The target is a DUF29 domain-containing protein from Cyanophyceae.

Target sequence: MGNEKKFRVASFLQQIIRHALLLQFWTREREYNQSHWESELVNFQDQLNTYLTASLRKYLEQEFDNIYQKAIRYVRKKTKNQVTFPNTCPYSLEELLDPNWLPPYE

Starting antibody Fv, numbered sequentially along each chain: VH: EVQLVQSGAEVKKPGSSVKVSCKASGYIFRNSIISWVRQAPGQGLEWMGEINPISDKIYYAQKFQGRVTITADESTSTAYMELSSLRSEDTAVYYCARYSIFSPSPPYWGQGTLVTVSS VL: NFMLTQPHSVSESPGKTVTISCTRSSGSIRSAIVQWYQQRPGSAPTTVIYRNNERPSGVPDRFSGSIDSSSNSASLTISGLKTEDEADYYCQSSDYLLSGEVFGGGTKLTVL

Structure prediction before any mutation:
Amino acid sequence: MGNEKKFRVASFLQQIIRHALLLQFWTREREYNQSHWESELVNFQDQLNTYLTASLRKYLEQEFDNIYQKAIRYVRKKTKNQVTFPNTCPYSLEELLDPNWLPPYE
Amino acid sequence: EVQLVQSGAEVKKPGSSVKVSCKASGYIFRNSIISWVRQAPGQGLEWMGEINPISDKIYYAQKFQGRVTITADESTSTAYMELSSLRSEDTAVYYCARYSIFSPSPPYWGQGTLVTVSS
Amino acid sequence: NFMLTQPHSVSESPGKTVTISCTRSSGSIRSAIVQWYQQRPGSAPTTVIYRNNERPSGVPDRFSGSIDSSSNSASLTISGLKTEDEADYYCQSSDYLLSGEVFGGGTKLTVL
Repeated sequence: MGNEKKFRVASFLQQIIRHALLLQFWTREREYNQSHWESELVNFQDQLNTYLTASLRKYLEQEFDNIYQKAIRYVRKKTKNQVTFPNTCPYSLEELLDPNWLPPYE
Repeated sequence: EVQLVQSGAEVKKPGSSVKVSCKASGYIFRNSIISWVRQAPGQGLEWMGEINPISDKIYYAQKFQGRVTITADESTSTAYMELSSLRSEDTAVYYCARYSIFSPSPPYWGQGTLVTVSS
Repeated sequence: NFMLTQPHSVSESPGKTVTISCTRSSGSIRSAIVQWYQQRPGSAPTTVIYRNNERPSGVPDRFSGSIDSSSNSASLTISGLKTEDEADYYCQSSDYLLSGEVFGGGTKLTVL
């Protein structure tokens, strides 16, 4: 079923973006949560890659900005607006899909 | 350098099966989706299906459902397409194509494999 | 599902500009990404446009892609035609519901 798979891959990508943003920008909480957030990131990447097709990858490219806006609304609420997040996604889809990728957080 | 090298041309009788191989090099095999596309003589391109090597999930075009089997062997970096119950209408060049998951690149195509189905 | 309709053939003189159309039969042309392939005789297809209007490395900037919502079509435009542009051209778009790909019927470009 294409519709169930579309919603599932979009949800997984949103989760990947959420955790990448938290890892990169919520520095004080990263000290305590890094291992957990990295494991969640990889877990969602693995789940997303289970359902990925050439067409669904193109679907994610087309919906990318919308999915980012949902993720940023979530992380703003989660951080109680104490963290500034970029208005446009700082990551490429290729980075977000790669289970070996981590956001920069030096 | 990405390369897709396909098995050689085949001549088959109606009712038999053919299995075309597509050996990949120049990238990590599981980082790409392999699709199969055919082209009958004087005709256009027709998508047959694809495999995601990470999950072993396979998708088939409805027209070929039940006659096509797509597989992959990560240890040899080779994808396969098997078409059964061959008819003369299955005479075509069969292409594999690679779609990268992790880099923004266009698809790369294999050189094609001519399959001729004749009595 | 849907079909992509292309003209069977087009021809034009060297140095001139040609446009090859790709019309979607149902649903919006904007609902999925359109890509374009060139196939010279006896050769495998190669990508000349992806993501509607992007050129792979090595494809000259005289190749361009566009989307027109009012005609529900995509177009490949080749300016400054050269004899080596003589080839078959295919558009492609995705059917997200079936997780499959749809090709147009192809257009034979003759450069006279």

All structures and binding outcomes here are computed, not measured.

## Trial 1: heavy Phe102Asp

Problem: What happens when heavy Phe102Asp puts a small acid in place of an aromatic ring in CDR-H3?

Solution: Predicted binding is weaker. Heavy Phe102 rests against target Leu97, Asp98 and Pro99. The variant cannot be placed reliably, but aspartate probably covers this patch poorly and may repel target Asp98. Phenylalanine stays.

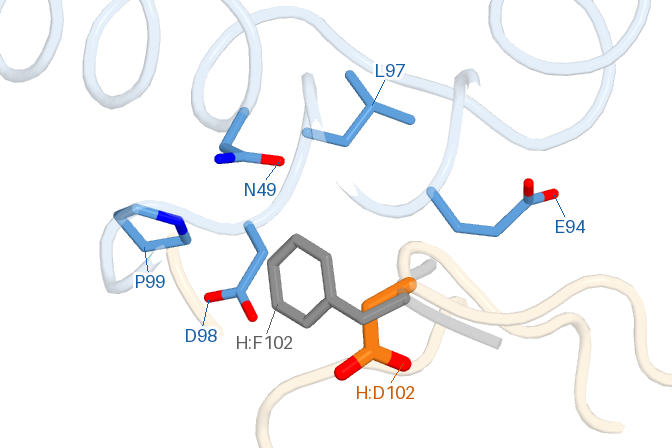
Heavy Phe102Asp, with the old side chain gray, the new one orange, and target Asn49, Glu94, Leu97, Asp98 and Pro99 blue. Only one of the repeated predictions is pictured each time, with dashes for its possible hydrogen bonds; only those that persist from model to model count as bonds in the text.

## Trial 2: heavy Lys57Arg

Problem: Heavy Lys57Arg keeps a positive charge in CDR-H2 but changes its shape. Does that matter?

Solution: The substitution is predicted to be tolerated. Lysine only grazes target Thr50, whereas arginine lies against target Tyr51. Elsewhere, light Arg51 loses its salt bridge to target Glu61. The two changes may offset each other, and the working design keeps lysine.

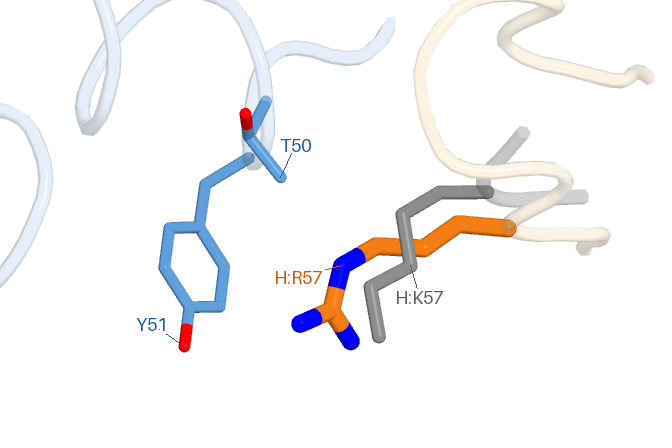
Heavy Lys57Arg beside target Thr50 and Tyr51.

## Trial 3: light Glu101Asp

Problem: How does shortening a CDR-L3 acid by one carbon, through light Glu101Asp, affect the design?

Solution: It is predicted to impair binding. The glutamate makes a hydrogen bond to the backbone of target Ser55 and a salt bridge with target Lys58. Aspartate's position is uncertain, but it may be too short to reach both. Glutamate is retained.

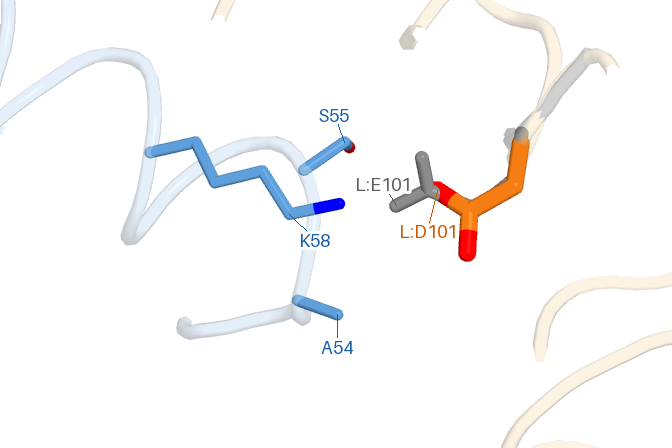
Light Glu101Asp laid onto the earlier pose, near target Ala54, Ser55 and Lys58.

## Trial 4: light Arg51Tyr

Problem: What follows when light Arg51Tyr exchanges a charge for a ring in CDR-L2?

Solution: Predicted binding is about the same, so arginine stays. It forms salt bridges with target Glu61 and Glu94 but sits near the like charge of target Arg57. Tyrosine instead packs against target Lys58 and Glu61, perhaps balancing lost attraction with new contact and less repulsion. Meanwhile, a backbone hydrogen bond to target Arg57 shifts from heavy Ser100 to heavy Phe102, and heavy Ser103 settles against target Glu94.

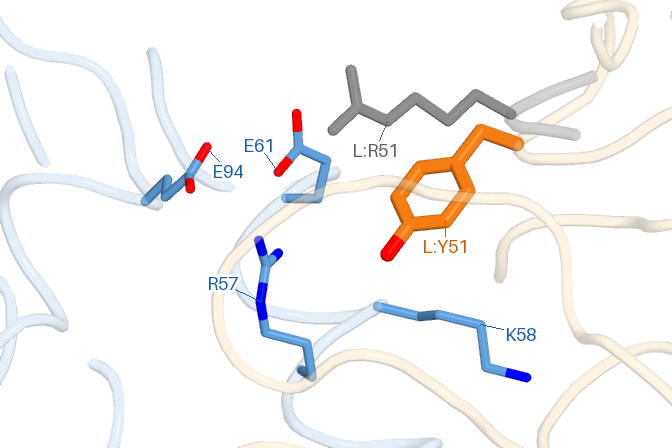
Light Arg51Tyr among target Arg57, Lys58, Glu61 and Glu94.

## Trial 5: heavy Ser103Tyr

Problem: Heavy Ser103Tyr adds bulk to CDR-H3. What should we expect?

Solution: The change is predicted to be damaging. Serine just brushes target Arg57 and Glu94. No dependable arrangement emerges for tyrosine, so crowding by its ring is only a possible explanation. The working design keeps serine.

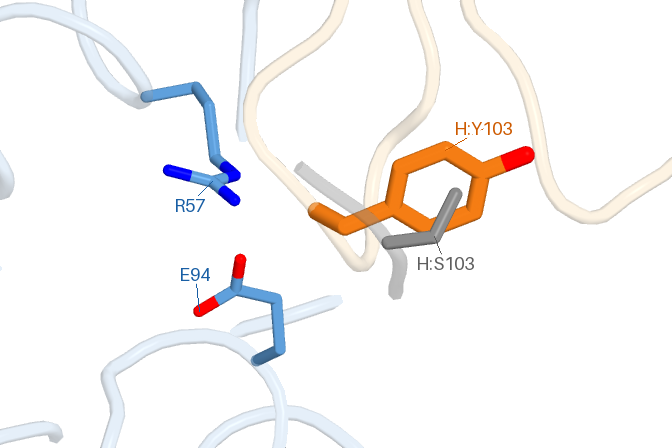
Heavy Ser103Tyr with target Arg57 and Glu94.

## Trial 6: heavy Ser103Gly

Problem: And if heavy Ser103Gly removes that side chain altogether?

Solution: Predicted binding is essentially unchanged. Glycine skims target Arg57 and Glu94 as serine does. Taken with the tyrosine result, this suggests that small size matters more here than a hydroxyl. Serine remains.

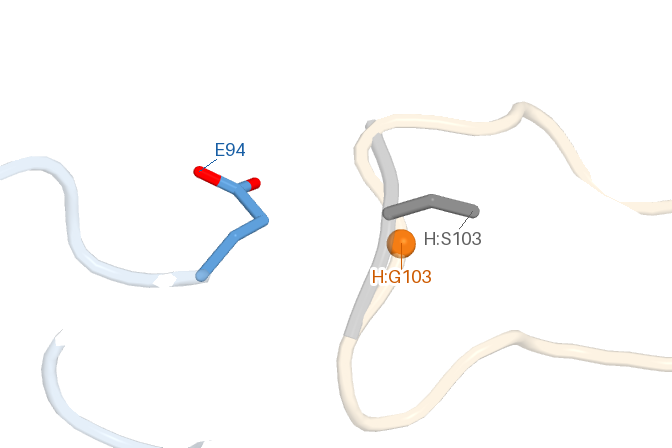
Heavy Ser103Gly near target Glu94.

## Trial 7: heavy Lys57Gln

Problem: What does removing a CDR-H2 charge with heavy Lys57Gln do?

Solution: It is predicted to be tolerated, though it is not carried forward. Lysine has only marginal contact with target Thr50, and the variant's placement is uncertain. Since lysine, arginine and glutamine fare alike, charge here seems to contribute little.

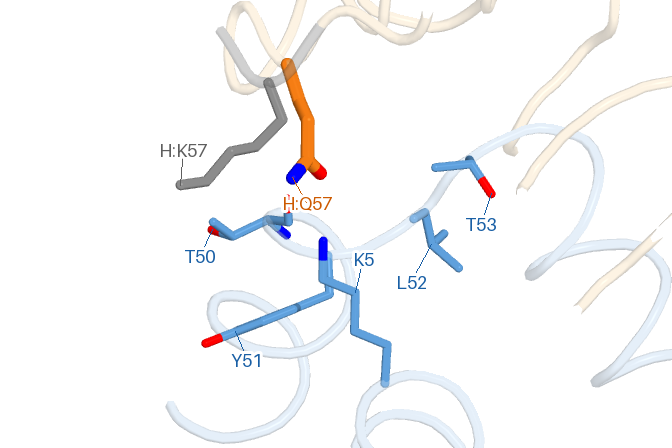
Heavy Lys57Gln alongside target Lys5, Thr50, Tyr51, Leu52 and Thr53.

## Trial 8: heavy Glu50Ile

Problem: Heavy Glu50Ile makes an acidic CDR-H2 position hydrophobic. Which way does the prediction go?

Solution: Predicted binding weakens, and glutamate stays. Its side chain hydrogen-bonds to the backbone of target Ala54. The variant's contacts are unclear, but an isoleucine side chain cannot form that bond, which plausibly accounts for the decline.

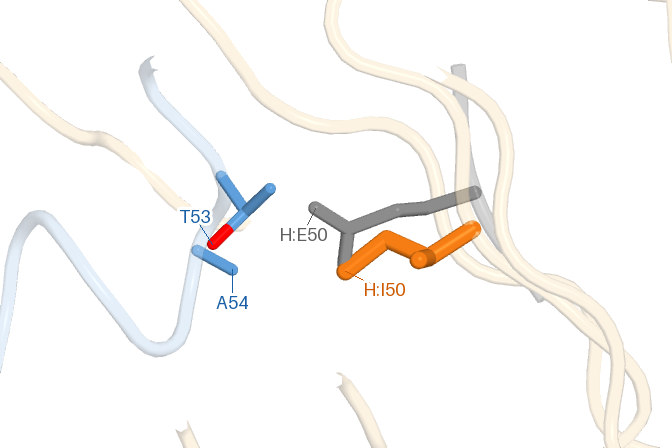
Heavy Glu50Ile overlaid on the earlier pose, beside target Thr53 and Ala54.

## Trial 9: heavy Ile33Gly

Problem: How does the design respond when heavy Ile33Gly takes a branched side chain out of CDR-H1?

Solution: This is predicted to impair binding. Isoleucine leans on target Thr53. The glycine variant gives no trustworthy structure, but it presumably gives up that packing and may loosen the loop. Isoleucine is kept.

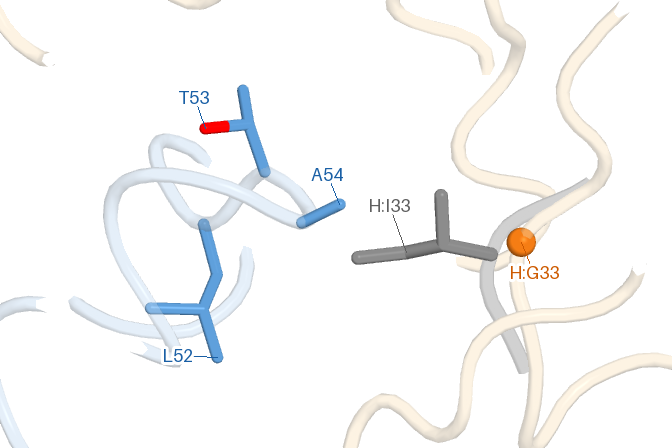
Heavy Ile33Gly with target Leu52, Thr53 and Ala54.

## Trial 10: light Leu97Asp

Problem: Light Leu97Asp makes a hydrophobic CDR-L3 position acidic. What is the effect?

Solution: Predicted binding is stronger. Leucine scarcely reaches target Gly2 and Asn3. Aspartate packs against target Gly2, their backbones share a hydrogen bond, and its carboxylate forms a salt bridge with target Lys6. Pairing with that charge likely makes better use of the position. Light Asp97 enters the working design.

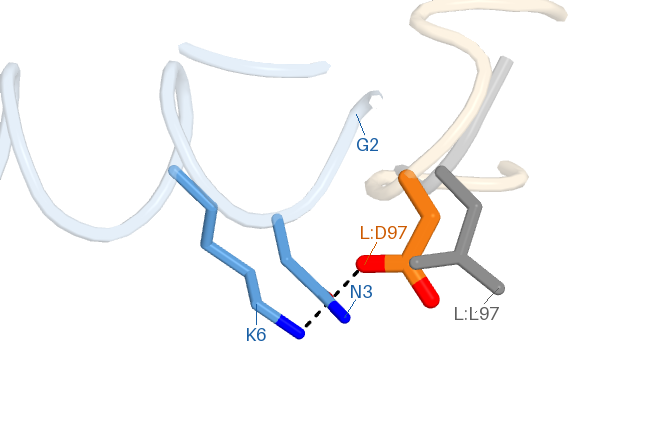
Light Leu97Asp next to target Gly2, Asn3 and Lys6.

## Trial 11: heavy Tyr99Phe

Problem: What comes of removing one hydroxyl from CDR-H3 with heavy Tyr99Phe?

Solution: The substitution is predicted to be severely damaging, so tyrosine stays. It packs against target Ala54, Arg57 and Lys58, while the variant cannot be positioned with confidence. The hydroxyl appears important, but these contacts do not explain why.

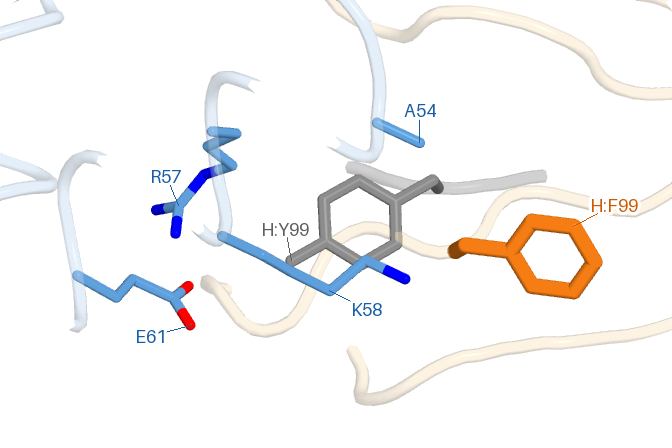
Heavy Tyr99Phe laid onto the earlier pose, among target Ala54, Arg57, Lys58 and Glu61.

## Trial 12: heavy Tyr59Asn and Tyr99Lys

Problem: Heavy Tyr59Asn in CDR-H2 and heavy Tyr99Lys in CDR-H3 replace two rings at once. How does the pair fare?

Solution: Predicted binding is far weaker. Heavy Tyr59 lies against target Lys5 and Thr53, and heavy Tyr99 against target Ala54, Arg57 and Lys58. The new geometry is unresolved. Lost packing and a lysine near two positive target residues could both contribute, but neither substitution can be blamed alone. Both tyrosines remain.

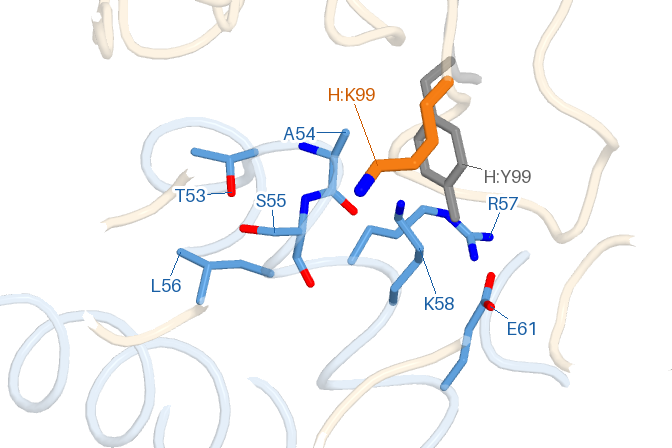
Heavy Tyr99Lys overlaid on the earlier pose, with target residues including Ala54, Arg57 and Lys58.

## Trial 13: light Ile33Leu

Problem: Light Ile33Leu moves a side-chain branch in CDR-L1. Does that matter?

Solution: It is predicted to be advantageous. Both residues pack against target Lys58 and make a backbone hydrogen bond to target Gln62, but leucine also packs against that glutamine. In addition, light Gln35 now meets target Lys58, and light Asp97 meets target Asn3. Leucine's shape seems to fit this helix more closely, and it is carried forward.

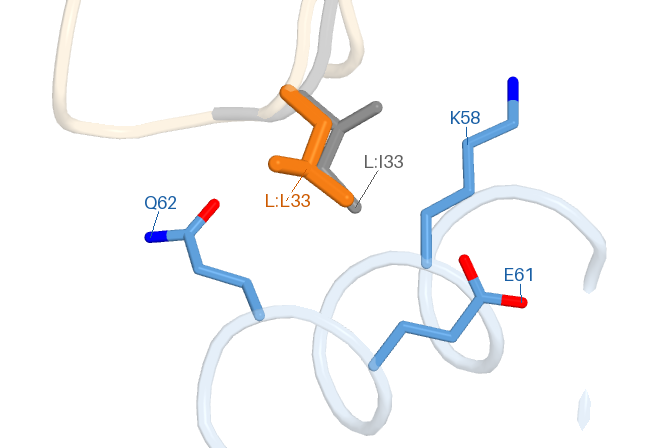
Light Ile33Leu beside target Lys58, Glu61 and Gln62.

## Trial 14: heavy Ile101Glu

Problem: What happens when heavy Ile101Glu brings a negative charge into CDR-H3?

Solution: It is predicted to impair binding greatly. Isoleucine hydrogen-bonds through its backbone to target Arg57. Glutamate could in principle do the same, so that bond does not explain the result, and the variant has no reliable placement. Partly burying a charge may be the cost. Isoleucine stays.

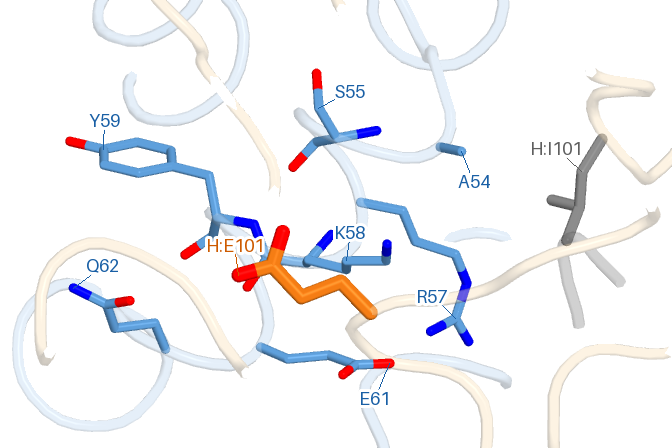
Heavy Ile101Glu laid onto the earlier pose, with target residues including Arg57, Lys58 and Glu61.

## Trial 15: heavy Ser100Pro

Problem: Heavy Ser100Pro restricts the CDR-H3 backbone. What should we expect?

Solution: Proline is predicted to improve binding and joins the working design. Serine makes only glancing contact with target Arg57, whereas proline forms a backbone hydrogen bond to it, although heavy Tyr99 loses its packing against target Lys58. The ring may hold the loop in a shape that presents the carbonyl to the arginine.

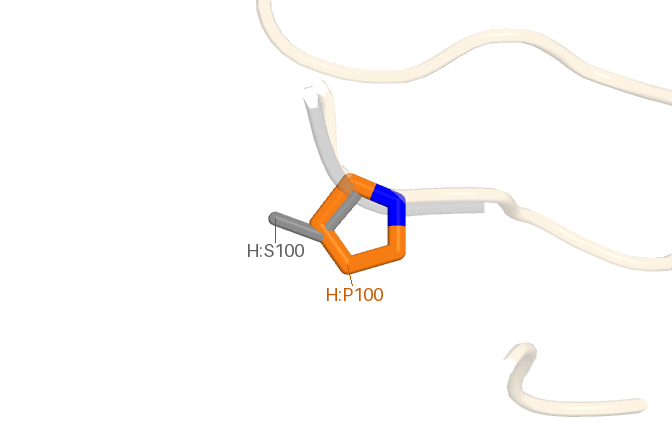
Heavy Ser100Pro, with no target residue close enough to be drawn.

## Trial 16: heavy Ile58Ala and light Gly100Thr

Problem: Heavy Ile58Ala trims CDR-H2, while light Gly100Thr adds a side chain to CDR-L3. What is their joint effect?

Solution: Predicted binding is stronger, and both are kept. Heavy position 58 has no consistent target contact before or after, and light position 100 only grazes target Ser55 either way. Elsewhere, heavy Ile33 gains packing against target Leu52 as heavy Ile101 loses it, and heavy Ile54 meets target Asn49. The benefit may come from loop adjustments, but it cannot be assigned to either substitution alone.

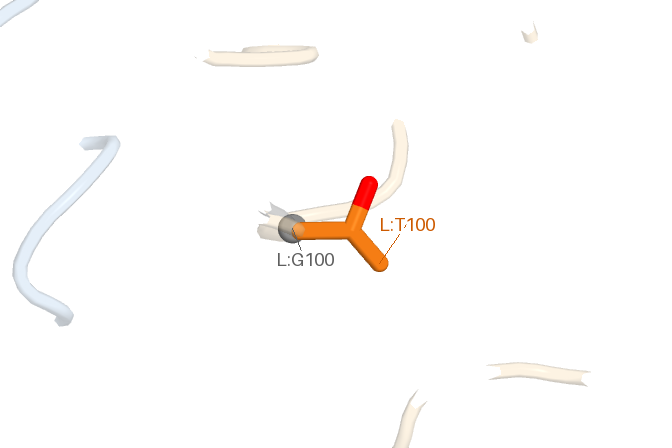
Light Gly100Thr, with no target residue near enough to be shown.

## The design and its target

The best design combines light Ile33Leu, Leu97Asp and Gly100Thr with heavy Ile58Ala and Ser100Pro. Its predicted binding is far stronger than that of the starting antibody, and its interface is modelled with confidence.

Final sequence: VH: EVQLVQSGAEVKKPGSSVKVSCKASGYIFRNSIISWVRQAPGQGLEWMGEINPISDKAYYAQKFQGRVTITADESTSTAYMELSSLRSEDTAVYYCARYPIFSPSPPYWGQGTLVTVSS VL: NFMLTQPHSVSESPGKTVTISCTRSSGSIRSALVQWYQQRPGSAPTTVIYRNNERPSGVPDRFSGSIDSSSNSASLTISGLKTEDEADYYCQSSDYDLSTEVFGGGTKLTVL

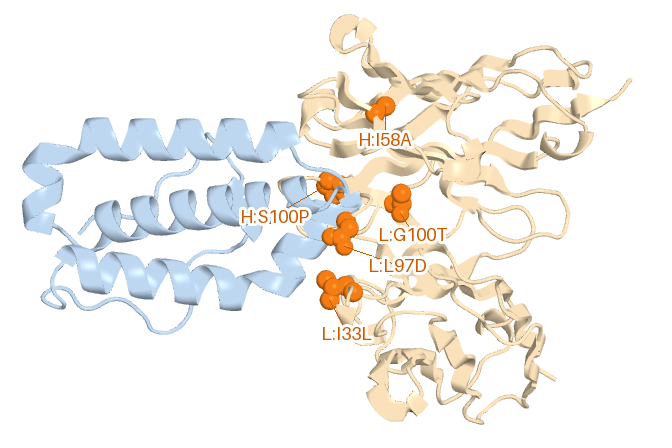
The whole final complex, with the target pale blue, the binder pale orange and side chains that differ from the start as orange spheres.

What does this target want from a binder? The predictions favor acids with specific partners: heavy Glu50 at the backbone of target Ala54, light Glu101 reaching target Ser55 and Lys58, and light Asp97 opposite target Lys6. They also favor well-fitted hydrophobic and aromatic side chains: heavy Ile33 on target Leu52 and Thr53, heavy Tyr99 on target Ala54 and Lys58, heavy Phe102 across target Leu97 to Pro99, and light Leu33 against target Lys58 and Gln62. Heavy Pro100 and Ile101 offer their backbones to target Arg57.

Heavy position 57 and light position 51 accept the alternatives tried. The predictions disfavor acids at heavy 101 and 102, a large ring at heavy 103, glycine at heavy 33, isoleucine at heavy 50, a shorter acid at light 101, and loss of the hydroxyl from heavy Tyr99.